The target, an NAD-binding protein from Alphaproteobacteria (possibly just one domain of it): MGQMVKVINNLMSVTALSIASEALVLATKAGLDPDILIEIVNSGSGSSNATMTKIPKFVLTRSFDFGFSIGLSAKDIRLCLEESDALGVPMIVGGAVRQLLTVAKSDLGADADLTEIIKPIEDWAGVTVAGGKARG

The starting binder, a 116-residue nanobody: EVQLVESGGGLVQAGGSLRLFCAASGFTNGNQLSAWLRQAPGKRREWVALILDGGLTVYADSVKDRFTISRDNAKNTVSLQMNSLKPEDTAIYFCARETEDDELLWGQGTQVTVSS

The predicted pose of the binder on its target:
């Protein structure tokens, strides 16, 4: 039971990071300033732990030193989805996140920082998401 | 025991078309993440196209609207239709498929050369 709470939490956390990463790539492709976007999102209903902490601290700075690996996240998500299947709970959103982690792990390696999952999305779109400090 | 075998590569003039095929054997799972990647000389391997379990497709910006990934689960094959080929598309093309361990396995590759 305690392990199940952990893997559910980690699924929710990485899902928030994943969608925020896609949103930032979209916004950058559209010519919006990602610093401004995150500021606005964080004052509204789109806010999450990812937009409040991981994105500004590790993604917009391009430091990518959050300290949790893609490989460990992929393991937790796999465990969560295996349990959801066993209990008959379909996970459409969770399934997509698992596949993004598979892509990121293959592209970057299992030891890469979890916050680097934006990089394959950036590559597909042909943009790089950076805050004003990292751009300078 | 599991294998991916690419075919369909070759030499083609700029503006031409090729269709790549990837035959999978030894896989027992149904819907799985499948992809095409490529590696040009002196460059990193890059994603070309993906097809997810639900059929959603993702394309690199450089190939969007020119390439189409397709999957036939009954035949256990994935294909890549490549139209309007450019010299920049010259590379070894690899197919990849997710294993039951959430790893991507890929094949030996097939050479595509686009001459100007």
């Amino acid at each position: 039971m305690g392990q199940m709470v952990k893997v559910i939490n980690n699924l929710m956390s990485v899902t928030a990071l994943s969608i925020a990463s896609e949103a930032l790539v979209l916004a950058t492709k559209a010519g919006l300033d990602p610093d401004i976007l995150i500021e606005i999102v964080n004052s509204g209903s789109g806010s999450s732990n990812a937009t409040m902490t991981k994105i500004p601290k590790f993604v917009l700075t391009r430091s990518f030193d959050f300290g949790f690996s893609i490989g460990l996240s992929a393991k937790d998500i796999r465990l969560c989805l295996e349990e959801s299947d066993a209990l008959g709970v379909p996970m459409i959103v969770g399934g997509a996140v698992r596949q993004l982690l598979t892509v990121a792990k293959s592209d970057l390696g299992a030891d890469a920082d979890l916050t680097e999952i934006i990089k394959p999305i950036e590559d597909w779109a042909g943009v790089t998401v950076a805050g004003g400090k990292a751009r300078g | 025991e599991v294998q991916l075998v690419e075919s369909g590569g070759g030499l083609v003039q700029a503006g031409g078309s090729l269709r790549l095929f990837c035959a999978a054997s030894g896989f027992t799972n149904g819907n799985q993440l499948s992809a095409w990647l490529r590696q040009a000389p002196g460059k990193r391997r890059e994603w070309v196209a993906l097809i997810l379990d639900g059929g959603l497709t993702v394309y690199a910006d450089s190939v969007k609207d020119r390439f189409t990934i397709s999957r036939d689960n009954a035949k256990n094959t994935v294909s890549l239709q490549m139209n309007s080929l450019k010299p920049e598309d010259t590379a070894i093309y690899f197919c990849a498929r997710e294993t039951e361990d959430d790893e991507l396995l890929w094949g030996q590759g097939t050479q595509v050369t686009v001459s100007s």

The site was almost entirely helical. It included the target's positively charged Lys29, Arg78, Arg98 and Lys105, the polar Gln99, Thr102, Ser106 and Asp107, and the hydrophobic Val103 and Trp124. The nanobody met it with all three CDR loops and part of its framework. Numbering runs sequentially along each chain, not by an antibody scheme.

All structures and binding outcomes here are predictions, with no affinity measurements behind them. The starting nanobody was the initial baseline, and each design was made from, and compared with, the best one so far.

The first design changed CDR3, with arginine in place of Glu98, threonine in place of Asp101 and asparagine in place of Asp102. Glu98 and Asp102 had formed salt bridges with the target's Arg98, and Asp101 with its Arg78. The result was predicted to bind far worse, and no reliable pose emerged. Removing so much negative charge and adding an arginine probably suited this positive patch badly, though no single change could be blamed.

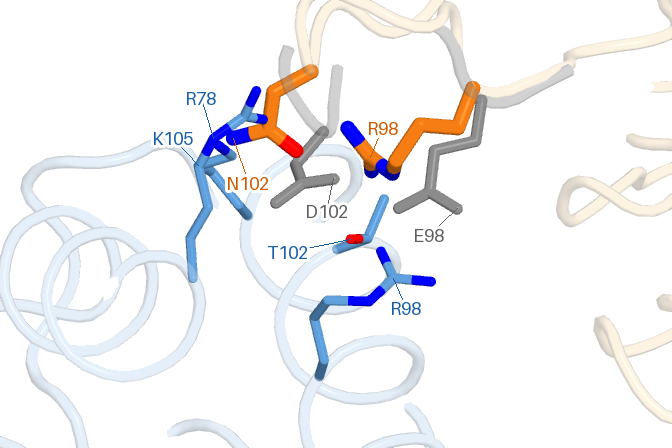
Arginine in place of Glu98 and asparagine in place of Asp102, overlaid on the earlier pose near the target's Arg78, Arg98, Thr102 and Lys105, with old side chains gray, new ones orange and target residues blue. The close-ups each come from a single predicted structure, whose polar contacts are dashed; a bond that most other predictions lack is treated as absent in the text.

Next came asparagine in place of Leu104, a CDR3 residue that rested against the target's Thr102 and Ser106. This was computed to be highly unfavorable, leaving the binder without a convincing placement. A polar amide presumably could not replace leucine's hydrophobic packing on the helix.

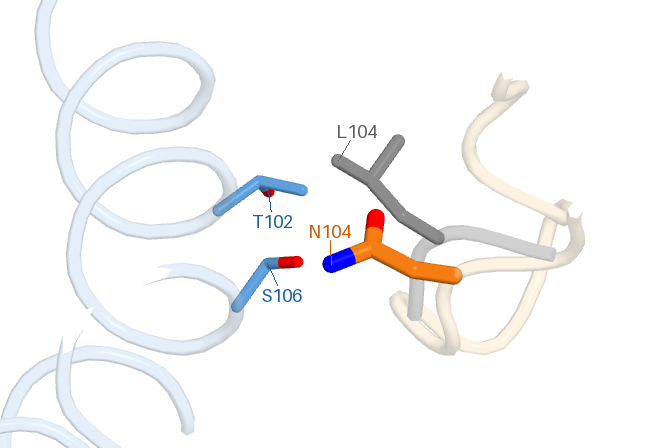
Asparagine in place of Leu104, overlaid on the earlier pose beside the target's Thr102 and Ser106.

Asparagine in place of Asp102 was then tried alone. The aspartate had a salt bridge to the target's Arg98 and a backbone hydrogen bond with its Lys105. The change was predicted to boost binding and entered the baseline. Asn102 only grazed the target's Arg78, Arg98, Thr102 and Lys105, so contacts did not explain the gain. Perhaps a neutral residue eased repulsion within this very acidic loop.

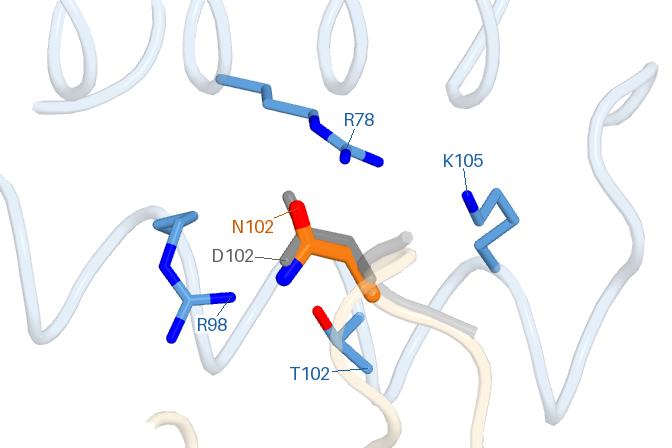
Asparagine in place of Asp102, with the target's Arg78, Arg98, Thr102 and Lys105.

In CDR2, alanine went in place of Leu50, which lay against the target's Val103 and Trp124. This design was a much poorer predicted binder and had no dependable pose. A methyl group was likely too short to cover that hydrophobic patch.

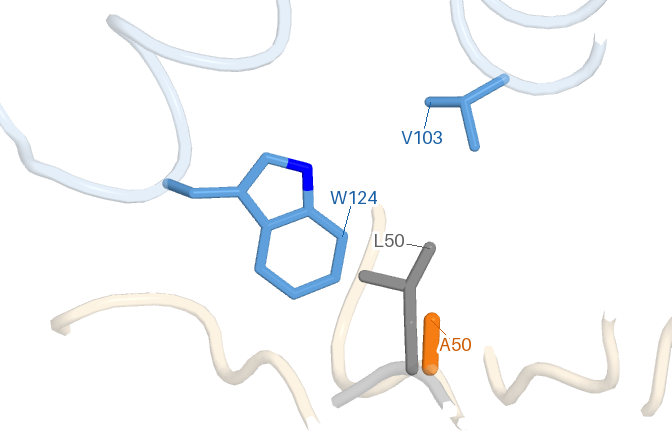
Alanine in place of Leu50, near the target's Val103 and Trp124.

Another design put phenylalanine in place of Leu50, isoleucine in place of Val58 and alanine in place of Glu100. Leu50 and Val58 had shared the target's Trp124, while Glu100 made a backbone hydrogen bond with its Arg78. The combination was predicted to diminish binding. Phe50 and Ile58 still reached Trp124, but position 50 lost Val103, Ala100 made no lasting contact, and the binder's Asp101 lost its backbone bond with Arg78. Any of these losses could have contributed.

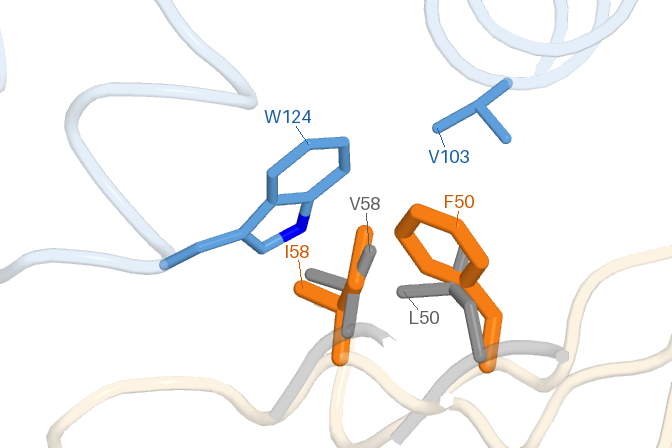
Phenylalanine in place of Leu50 and isoleucine in place of Val58, with the target's Val103 and Trp124.

Phenylalanine in place of Val58 came with methionine in place of Glu98 and aspartate in place of Asn102. Val58 had touched the target's Trp124, Glu98 had bonded to its Arg98 and Thr102, and Asn102 had made only glancing contacts. The design was predicted to bind much worse and could not be placed with confidence. Losing the glutamate's charge was one plausible cause, and crowding beside Trp124 another.

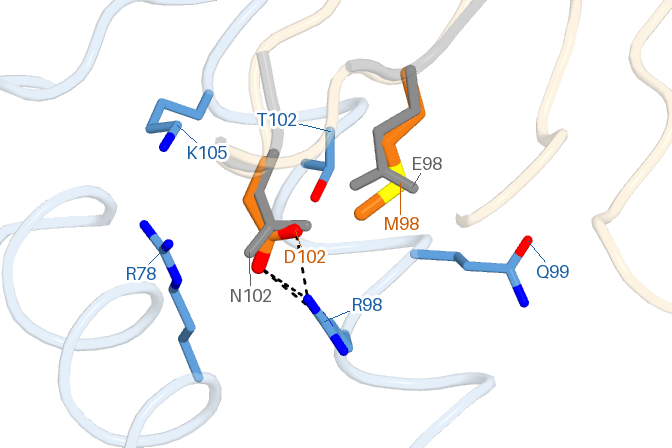
Aspartate in place of Asn102 and methionine in place of Glu98, with the target's Arg78, Arg98, Gln99, Thr102 and Lys105.

The following design combined phenylalanine in place of Leu50, isoleucine in place of Leu52 and aspartate in place of Asn102. Leu50 had covered the target's Val103 and Trp124, Leu52 had leaned on its Gln99, and Asn102 was only loosely engaged. Together the changes were computed to be strongly unfavorable, with no trustworthy pose. Reshaping both leucines may have spoiled CDR2's fit, and the aspartate undid an earlier gain.

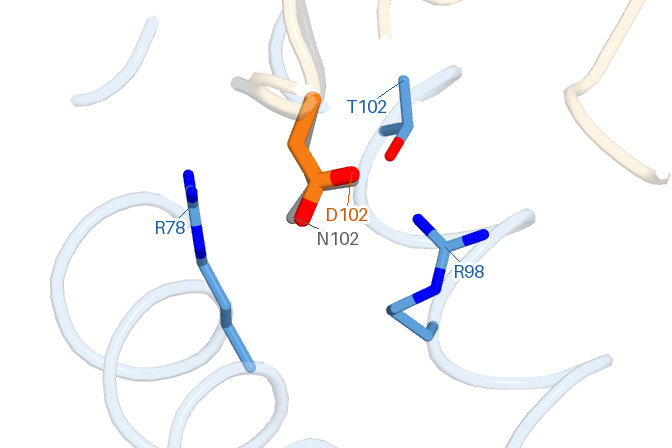
Aspartate in place of Asn102, overlaid on the earlier pose near the target's Arg78, Arg98 and Thr102.

Then came asparagine in place of Gly54 and arginine in place of Tyr59, both in CDR2, with glutamine in place of Glu100. Gly54 had no consistent contact, Tyr59 brushed the target's Trp124, and Glu100 had its backbone bond with the target's Arg78. This was a better predicted binder, and all three changes were carried forward. Asn54 stayed clear of the target, Arg59 only brushed Trp124 and Gln100 just reached Arg78. These contacts offered no explanation, and credit could not be divided.

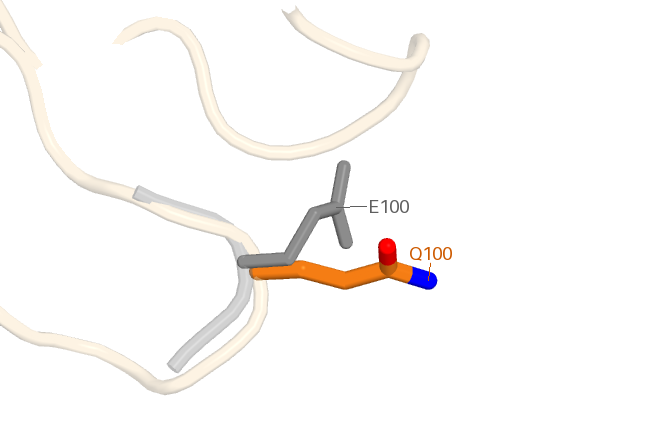
Glutamine in place of Glu100, with no target residue close enough to be drawn.

In CDR1, phenylalanine was tried in place of Leu33, which sat against the target's Gln99 and Thr102. It was predicted to diminish binding sharply, although the ring kept those contacts and also reached the target's Val103. Its bulk may have strained the surrounding fit, but the contacts themselves showed no cause.

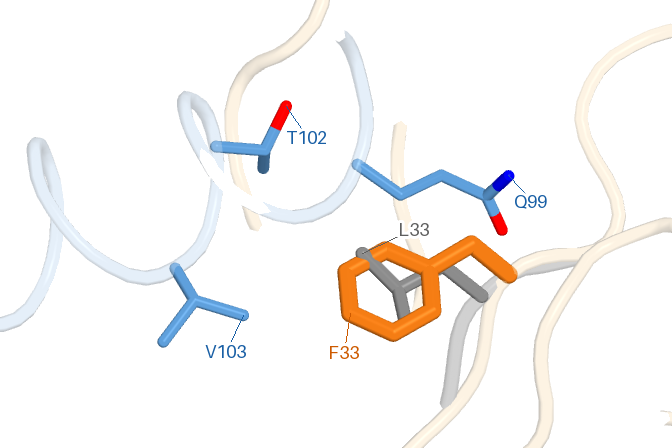
Phenylalanine in place of Leu33, with the target's Gln99, Thr102 and Val103.

Threonine in place of Leu52, tyrosine in place of Asp53 and phenylalanine in place of Leu104 followed. Leu52 and Asp53 had contacted the target's Gln99, Asp53 also paired with its Arg98, and Leu104 lay on its Thr102 and Ser106. The design was a far poorer predicted binder, with no settled pose. Disturbing both loops' hold on the same helix was probably too much.

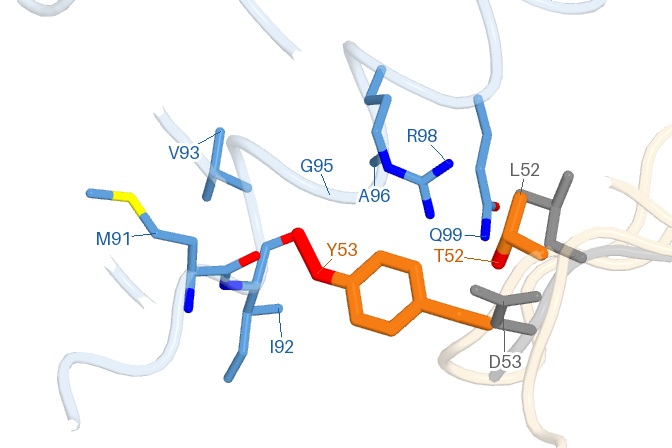
Tyrosine in place of Asp53 and threonine in place of Leu52, with target residues including Ala96, Arg98 and Gln99.

A single change put phenylalanine in place of Leu52, whose partner had been the target's Gln99. It was computed to be favorable and joined the baseline. Phe52 kept Gln99 and extended to the target's Val103. The binder's Asp53 and Glu98 gained hydrogen bonds to Gln99, while Asp53 gave up its salt bridge with the target's Arg98. The larger ring seemed to fill available space and settle the neighboring polar groups.

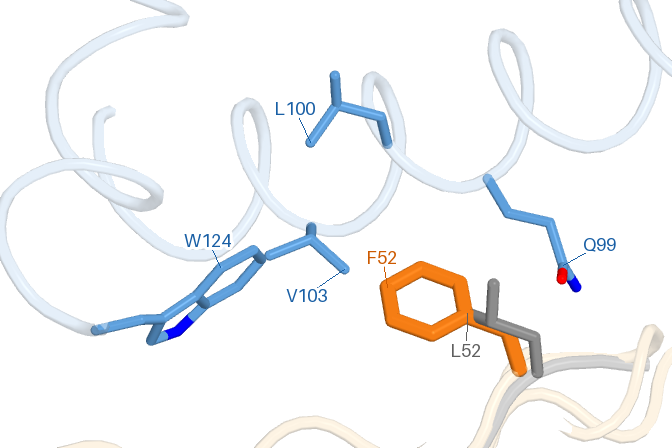
Phenylalanine in place of Leu52, with the target's Gln99, Leu100, Val103 and Trp124.

The next design had alanine in place of Val58, aspartate in place of Glu98 and threonine in place of Asn102. Val58 had met the target's Trp124, Glu98 had bonded to its Arg98, Gln99 and Thr102, and Asn102 now rested on Arg98. It was predicted to bind far worse and lacked a credible pose. The shorter side chains at 58 and 98 may have fallen short of their partners.

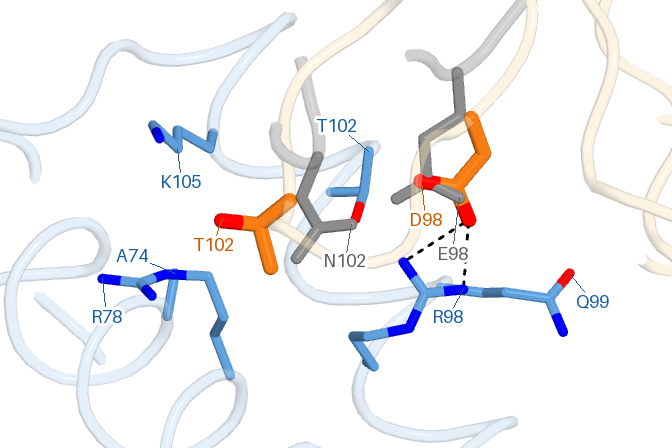
Threonine in place of Asn102 and aspartate in place of Glu98, with target residues including Arg98, Gln99 and Thr102.

Asparagine in place of Leu33 was combined with arginine in place of Phe52 and glutamate in place of Asp101. Leu33 and Phe52 both now covered the target's Gln99 and Val103, and Asp101 paired with its Arg78. The set was computed to be very unfavorable, and the pose became uncertain. Polar and charged groups likely made poor cover for Val103, though the longer acid could also have mattered.

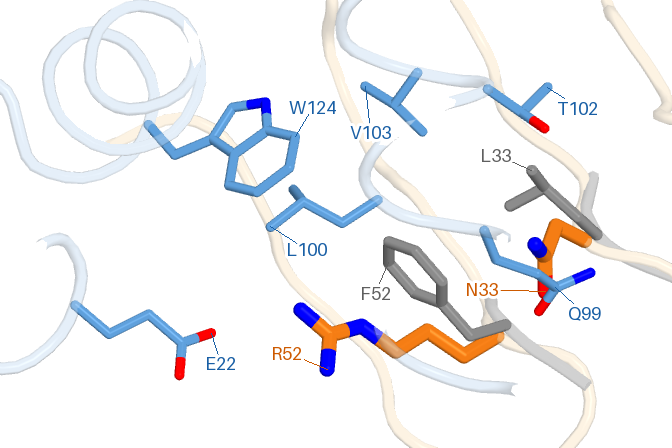
Arginine in place of Phe52 and asparagine in place of Leu33, overlaid on the earlier pose near target residues including Gln99, Thr102 and Val103.

Glycine then went in place of Glu103, the CDR3 residue forming a salt bridge with the target's Lys105. This was predicted to diminish binding greatly. Gly103 made only faint contact with the target's Thr102. The target's Arg78 also lost its salt bridge with Asp101 and a backbone bond with Gln100, suggesting that the flexible glycine had loosened the whole loop.

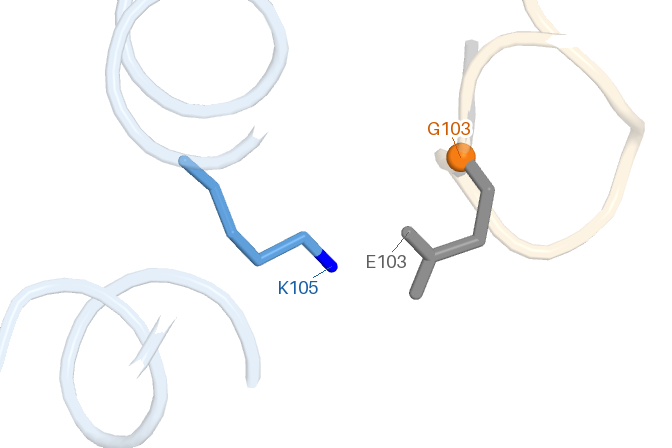
Glycine in place of Glu103, beside the target's Lys105.

A further design placed isoleucine in place of Asn29 and tyrosine in place of Gln32, both in CDR1, with aspartate in place of Asn102. Neither CDR1 residue had touched the target consistently, while Asn102 lay against its Arg98. The result was a much poorer predicted binder with no clear pose. The aspartate may have contributed, as may an altered CDR1 shape.

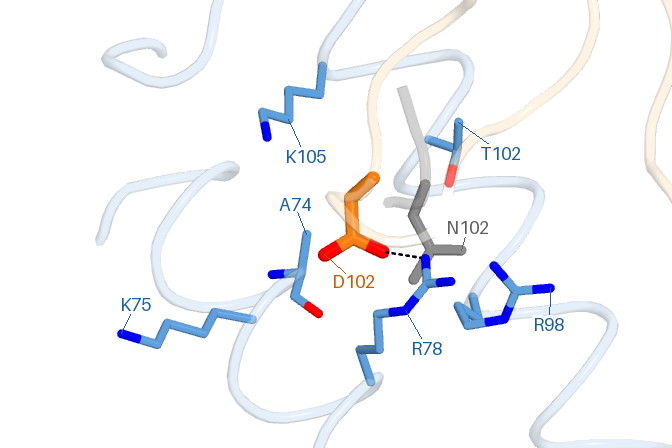
Aspartate in place of Asn102, with target residues including Arg78, Arg98, Thr102 and Lys105.

The best design overall carried Phe52, Asn54, Arg59, Gln100 and Asn102. It was predicted to bind far better than the starting nanobody, with moderate confidence in the modelled interface.

Its sequence: EVQLVESGGGLVQAGGSLRLFCAASGFTNGNQLSAWLRQAPGKRREWVALIFDNGLTVRADSVKDRFTISRDNAKNTVSLQMNSLKPEDTAIYFCARETQDNELLWGQGTQVTVSS

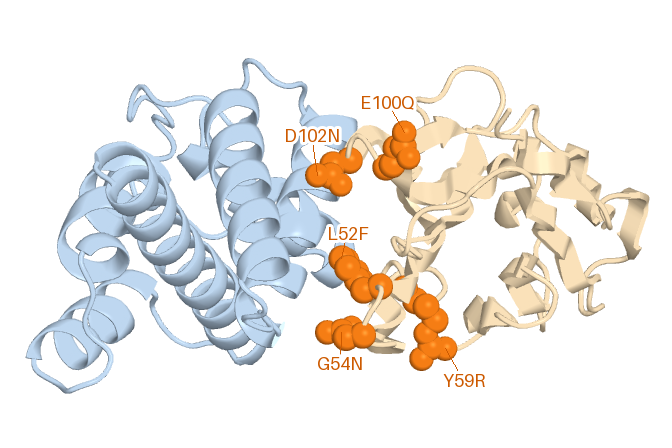
The final complex, with the target pale blue, the binder pale orange and side chains that differ from the start as orange spheres.

The predictions favored a fitted hydrophobic surface over the target's Thr102, Val103 and Trp124, supplied by the binder's Leu33, Trp47, Leu50, Phe52, Val58 and Leu104. Size mattered position by position: phenylalanine helped at 52 but hurt at 33, while alanine at 50 and asparagine at 104 were costly.

Around that surface, the modelled interface paired the binder's Glu98 with the target's Arg98, Asp101 with Arg78, Glu103 with Lys105, and Asp61 with Lys29, while the binder's Asp53 hydrogen-bonded to the target's Gln99. Among these pairs, only Glu103 was tested alone, Glu98, Asp101 and Asp53 changed only in combinations, and Asp61 was never varied. More negative charge was not always preferred, since asparagine outperformed aspartate at binder position 102. Overall, the predictions favored keeping those paired acids and a neutral amide at 102, and avoiding smaller or more polar residues on the hydrophobic face.